# Nanobody substitutions against a Tumebacillus tetratricopeptide repeat protein

The target is a tetratricopeptide repeat group 5 domain-containing protein from Tumebacillus, possibly a single domain of it.

Target sequence: MSWQLEIEHGYELYRQGDHRATLAHFARLRDAYPEVAQVWNESGAMYDRMGEEEQAAPLYERALALGLAGEELLDCLICLGSTYRNISRIEDAVRCLEEAQRLEPGNLAVRAFLSLALVEAGRGVEAVQILGQTLLQESQDANLQRYARALGTYFAASGKQSENG

Starting nanobody (VHH): EVQLVESGGGLVQPGGSLRLSCAASGGGSSTYTMGWFRQAPGKEREFVAAIYMVLGVTAYADSVKGRFTISADNSKNTAYLQMNSLKPEDTAVYYCAKRLGGRPRDWGQGTLVTVSS

This is the structural model for those sequences.
Amino acid sequence: MSWQLEIEHGYELYRQGDHRATLAHFARLRDAYPEVAQVWNESGAMYDRMGEEEQAAPLYERALALGLAGEELLDCLICLGSTYRNISRIEDAVRCLEEAQRLEPGNLAVRAFLSLALVEAGRGVEAVQILGQTLLQESQDANLQRYARALGTYFAASGKQSENG
Amino acid sequence: EVQLVESGGGLVQPGGSLRLSCAASGGGSSTYTMGWFRQAPGKEREFVAAIYMVLGVTAYADSVKGRFTISADNSKNTAYLQMNSLKPEDTAVYYCAKRLGGRPRDWGQGTLVTVSS
Repeated sequence: MSWQLEIEHGYELYRQGDHRATLAHFARLRDAYPEVAQVWNESGAMYDRMGEEEQAAPLYERALALGLAGEELLDCLICLGSTYRNISRIEDAVRCLEEAQRLEPGNLAVRAFLSLALVEAGRGVEAVQILGQTLLQESQDANLQRYARALGTYFAASGKQSENG
Repeated sequence: EVQLVESGGGLVQPGGSLRLSCAASGGGSSTYTMGWFRQAPGKEREFVAAIYMVLGVTAYADSVKGRFTISADNSKNTAYLQMNSLKPEDTAVYYCAKRLGGRPRDWGQGTLVTVSS
């Protein structure tokens, strides 16, 4: 049975509510496939789903080190960044989500998670700039677009010179 | 296109130390991982250590944890493997590799490390 099918089996155990069996299954996968980055990534995701973020973080970190690519890399950076925020490692969260943004600048989920981390880092002005510019770019609402030029100017200015907390 | 150049191998006595270097050139991306694998005569190539260059997170094989340290110098696009408390079992050709998707794709030429009295 391939490690891909074994991951799906682990998710089935999770959906059945057997958390102890689920974690044991993923531990066996890590032992059998210790160099498969996605096995470590999904192990971290499973701890994260169970609210065990302190245990999830090192598993995600190992997945990144072993090498993820494409959608799996981006998802791992988002999840690790969110996990870091939840365990109060805020500077690590920002660094992680900034890396995700660098890989895919147009990704709206990344912008959202980065903005949340920025607020907790005391950089809320930057978060407003990111989300405000995103709102103007993504919305077709006529009420909003009537003011788009002015709002665009104001959002661009809000993050440049200083933060007053 | 990434080119990997390894250095630092040699002969060392048990308990000694060596530092391997792997310089990457060409690619232009700074988002890849770099890793070390080794192959002893008659054995399969095995994972040693890896690092995500930009964030500095690392992974180690159990057999080297606590003795080997992988690090990165992003200004030189270079990874280092500091090998301490070397044992005869560490004798192998060490390969640097660029990791993508959990499997290495680009390999260096290999550098021989011999741990012997």

The site is largely helical. Target L64, A65, L66, L73, L77 and L80 supply nonpolar surface, E61, R62, R95 and E99 add charges, and G67 to A69 form a loop. The nanobody's CDR2 lies across the helices, while CDR3 meets the backbone at target L66 and G67.

Numbering is sequential along each chain, and substitutions always refer to the nanobody. Each candidate is compared with the parent sequence, the best design so far. All structures and outcomes are computed predictions, with no assay behind them.

## The CDR2 and CDR3 loops

Y52R/L55Y/L100R is expected to be a much weaker binder than the starting sequence. In the parent's CDR2, Y52 rests on target L64 and hydrogen-bonds to target E99, and L55 lies against target R95, C96 and E99. In CDR3, L100 only grazes target G67. The candidate has no reliable docked arrangement, and no single substitution can be blamed.

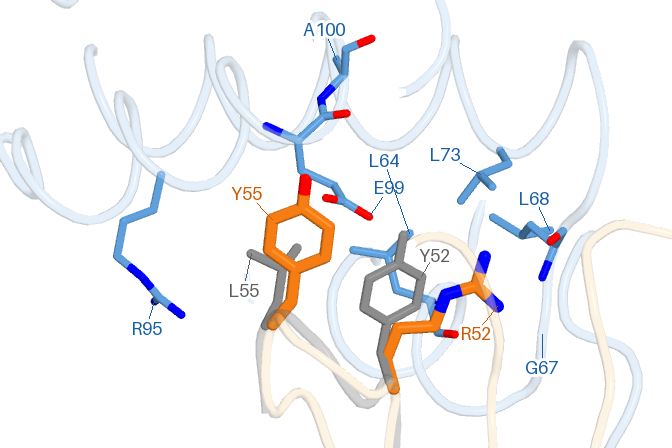
Y52R and L55Y laid onto the parent's pose near target L64, R95 and E99, with old side chains gray, new ones orange and target residues blue. Only one of the repeated predictions is pictured each time, with dashes for its possible hydrogen bonds; the description keeps to bonds found in a majority of the models.

A50F/G101H/G102H is expected to be a weaker binder. In CDR2, A50 sits against target A65, which the larger F50 merely brushes. In CDR3, H101 makes only glancing contacts, as the glycine did, and H102 trades a backbone hydrogen bond with target G67 for a bond to target G70. Nanobody R99 and R105 gain bonds to the target backbone, but V57 leaves target L64. The added bulk may shift the fit.

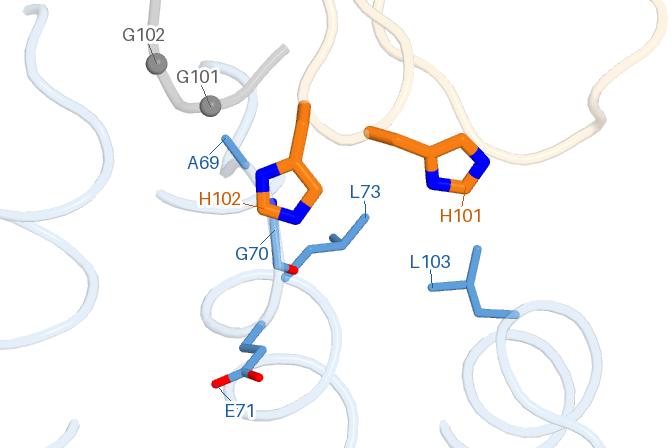
G101H and G102H near target A69, G70 and L73, with the old binder laid onto the new pose.

With Y52W alone, the expectation is a much weaker binder. Tyrosine's contacts with target L64 and E99 give way to a complex that cannot be placed with confidence. The wider indole probably does not fit this space.

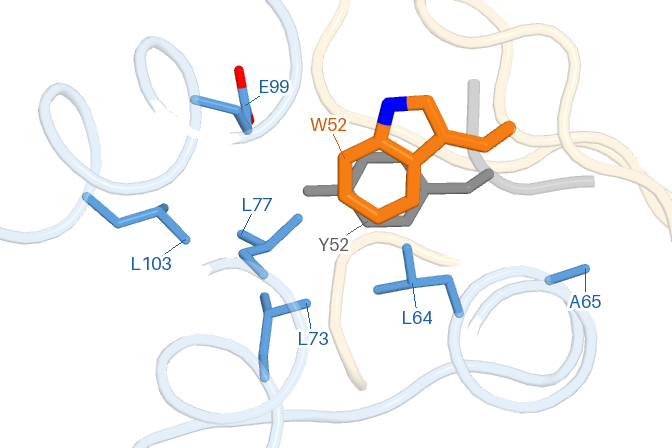
Y52W among target L64, L73, L77 and E99.

## Along the CDR2 strands

I51L is expected to give a weaker binder. Both isoleucine and leucine make only marginal contact with target A65, so the contacts do not explain the loss.

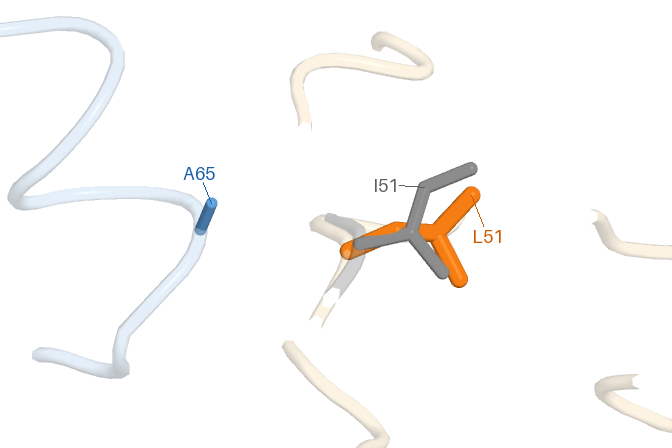
I51L beside target A65.

A59F leaves predicted binding about the same. The ring keeps alanine's contacts with target R62 and L66 and adds target W40, while nanobody T33 gains a hydrogen bond to the backbone of target L64. There appears to be room here but little to gain, and A59 stays.

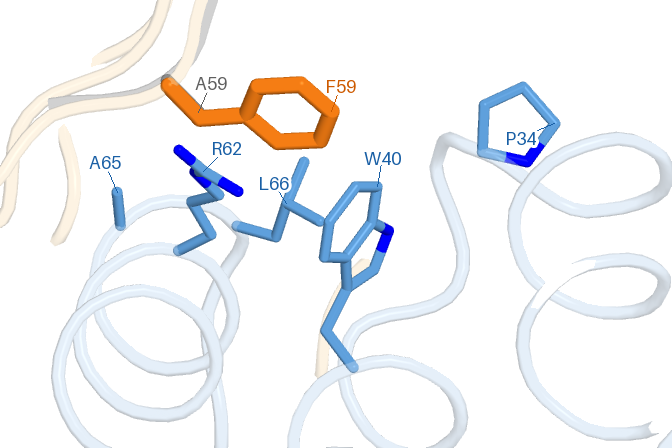
A59F with target W40, R62 and L66.

A50I is expected to be a much weaker binder. Alanine's methyl group lies directly against target A65, and with isoleucine no dependable pose emerges. A branched side chain probably prevents the two surfaces from closing.

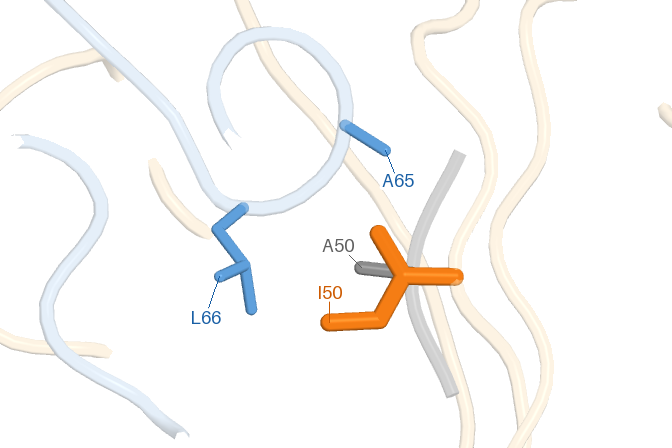
A50I facing target A65 and L66.

V57F is expected to be a stronger binder. Valine touches target E61 and L64, and phenylalanine keeps both while reaching target L80. The ring plausibly covers nonpolar surface that valine is too short to reach. This candidate becomes the parent sequence.

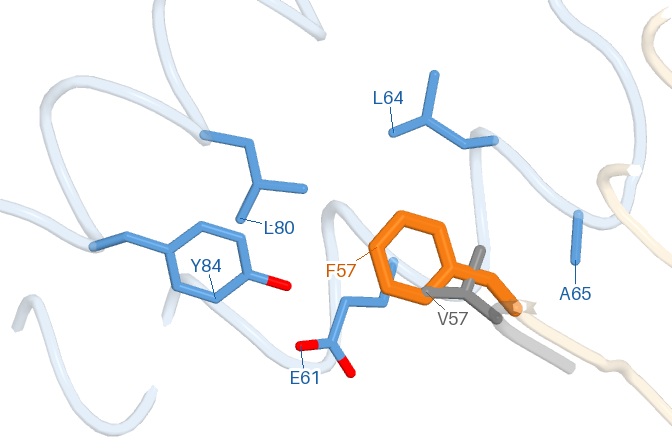
V57F with target E61, L64, L80 and Y84.

## Around target G67 and E99

R99I, in CDR3, is expected to make a stronger binder. The arginine bonds to the backbone of target L66 in the starting design but has no lasting contact in the current parent. Isoleucine settles against target G67, and nanobody G101 gains a backbone hydrogen bond to the same residue. A compact nonpolar side chain may suit this exposed stretch of backbone better than a long, flexible, charged one. The parent now carries V57F/R99I.

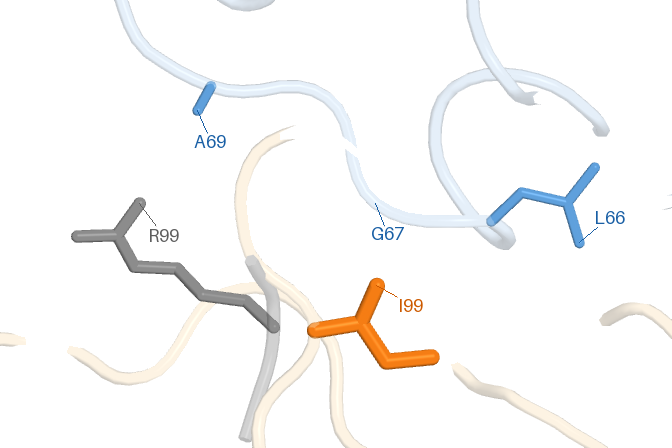
R99I beside target L66, G67 and A69.

V54S makes no appreciable difference to predicted binding. At this CDR2 position, valine's packing against target E99 is replaced by a hydrogen bond from the serine hydroxyl. The two interactions seem to be worth about the same, and the parent is unchanged.

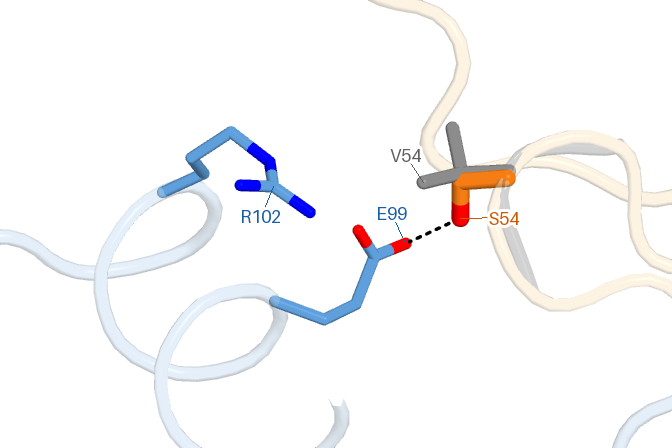
V54S near target E99 and R102.

For Y52A, a much weaker binder is expected. The parent's tyrosine lies against target L64, L73 and E99 and hydrogen-bonds to the glutamate, whereas alanine only skims target L64 and A65. Nanobody T31 and T33 pick up contacts, but I99 loses target G67. Removing the ring probably leaves a gap in the nonpolar center of the interface.

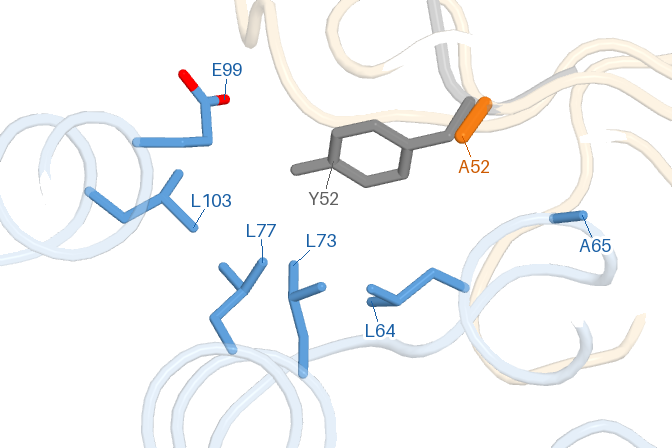
Y52A with target L64, A65, L73 and E99.

## Position 52 and the flanking loops

S30R/Y52F/G102L is expected to be a weaker binder. F52 loses the hydrogen bond to target E99 and sits among target L64, L73 and L77. In CDR1, S30's faint contact with target R102 disappears with arginine. In CDR3, L102 reaches target W3 but gives up glycine's backbone bond to target G67. The lost hydrogen bonds may matter, though this candidate cannot separate the three effects.

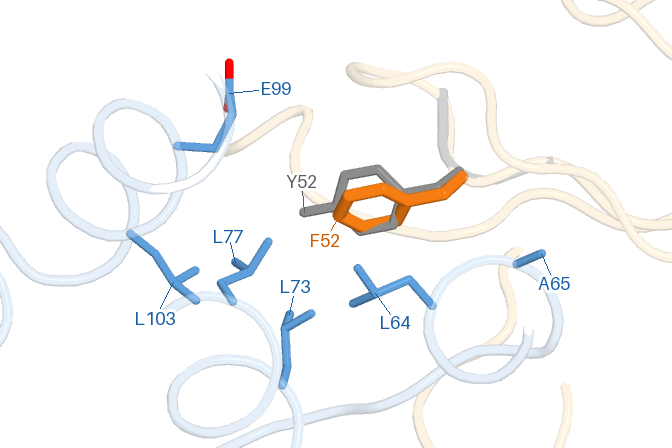
Y52F among target L64, L73, L77 and E99.

Y52F/V54S/P104N is expected to be a stronger binder. F52 again meets the three target leucines, and this time S54 both touches and hydrogen-bonds to target E99. Nanobody F57 adds target A65. Position 104 in CDR3 has no persistent contact before or after, while L100 leaves target A69 and both G101 and G102 lose their backbone bonds to target G67.

One reading is that phenylalanine serves the leucines while serine takes over the polar role of the tyrosine hydroxyl. However, V54S alone is neutral, and neither Y52F nor P104N is tried alone, so the credit belongs to the set. All three enter the parent sequence.

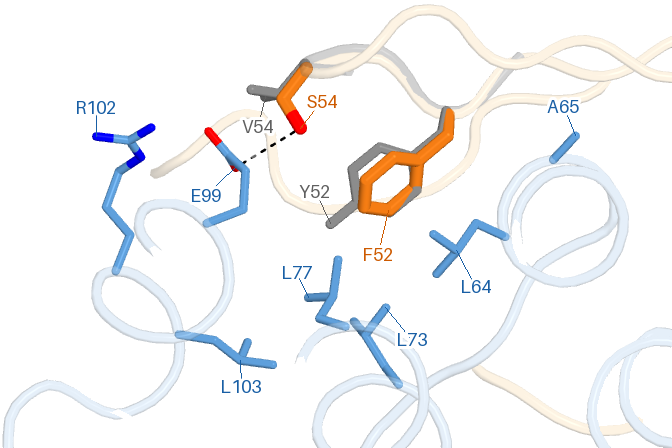
Y52F and V54S with target L64, L73, L77 and E99.

On this parent, S30R is expected to bind about as well as before. Serine has no stable contact, and arginine only grazes target E99, apparently too loosely for the opposite charges to help. Nanobody L55 gains target C96 while F57 loses target A65. S30 is retained.

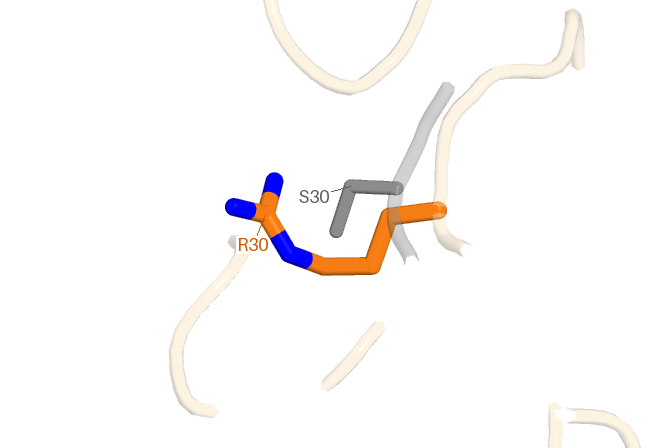
S30R, with no target residue close enough to be drawn.

T31I/F52Q/L55Y is expected to be a much weaker binder. In CDR1, I31 touches target L73 and E99 but cannot make threonine's hydrogen bond to the glutamate. Q52 keeps only target L64 of the three leucines, and Y55 contacts target R95 and E99 as L55 does. Nanobody S54 stops packing against target E99 and gains a backbone bond to target R95. Replacing the ring with a polar amide is a plausible cause, consistent with Y52A, but it is not isolated here.

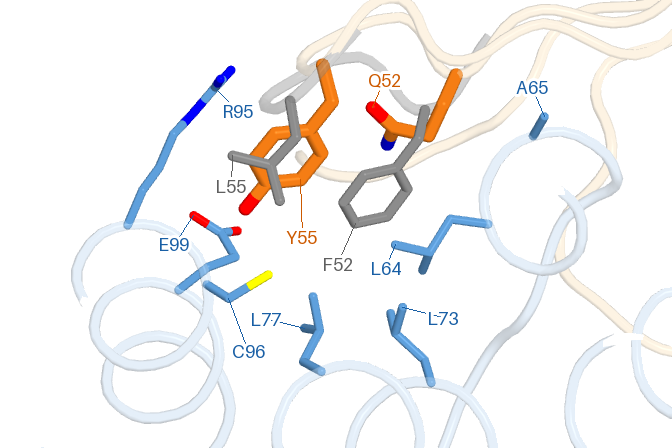
F52Q and L55Y with target L64, L73, L77, R95 and E99.

## CDR3 at the rim

Predicted binding is essentially unchanged by L100N. Leucine and asparagine both just reach target A69, which suggests that polarity matters little at this peripheral position. The parent keeps L100.

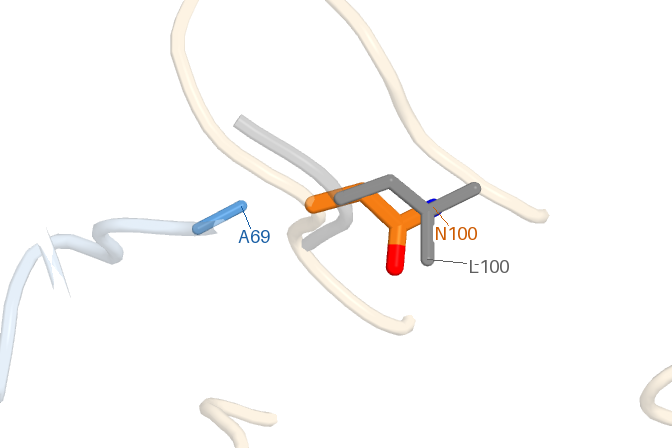
L100N beside target A69.

G102L is likewise expected to bind on a par with the parent. Glycine no longer holds target G67 here, so leucine has no backbone bond to disrupt. Its new contact with target W3 brings no clear benefit, and it is not carried forward.

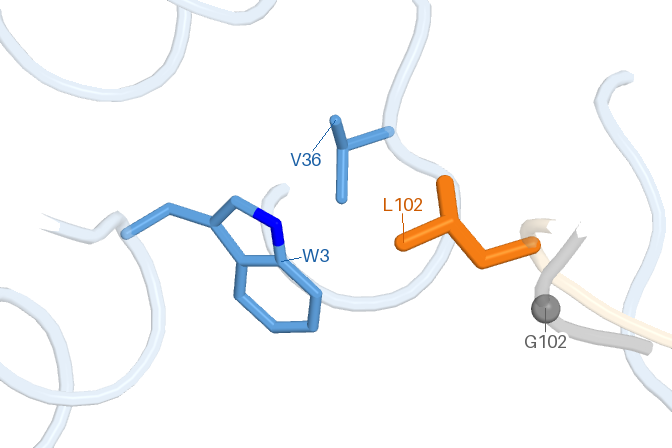
G102L near target W3 and V36.

## The interface as a whole

The best design carries Y52F/V54S/V57F/R99I/P104N. It has a confidently modelled interface and is expected to be a much stronger binder than the starting nanobody.

Final sequence: EVQLVESGGGLVQPGGSLRLSCAASGGGSSTYTMGWFRQAPGKEREFVAAIFMSLGFTAYADSVKGRFTISADNSKNTAYLQMNSLKPEDTAVYYCAKILGGRNRDWGQGTLVTVSS

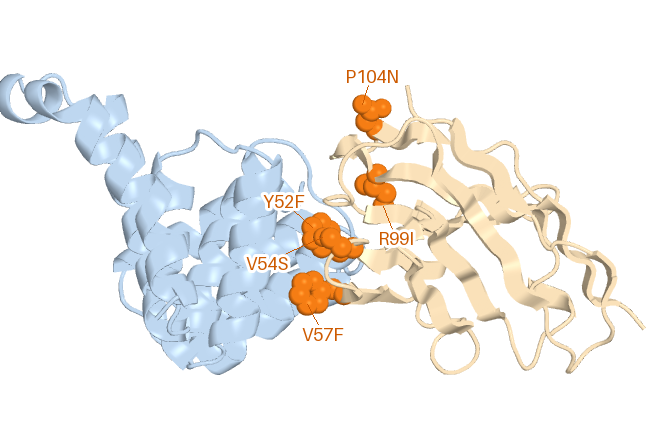
The final complex, with the target pale blue, the nanobody pale orange and the side chains that differ from the start as orange spheres.

The predictions favor two aromatic rings in CDR2 over the target's leucines. Position 52 needs a ring of phenylalanine or tyrosine size, with F52 covering target L64, L73 and L77, and phenylalanine at 57 extends the coverage to target L80. Beside them, the small hydroxyl side chains of T31 and S54 hydrogen-bond to target E99, and L55 lies against target R95 and E99. In CDR3, isoleucine is preferred to arginine at 99, against target G67.

The predictions argue against tryptophan or alanine at 52, and arginine and glutamine there appear only in much weaker combinations. They also favor keeping a small residue at 50, opposite target A65, and isoleucine at 51. Positions 30, 59, 100 and 102 each tolerate the single substitution tried, but extra contacts at these edges bring no predicted gain.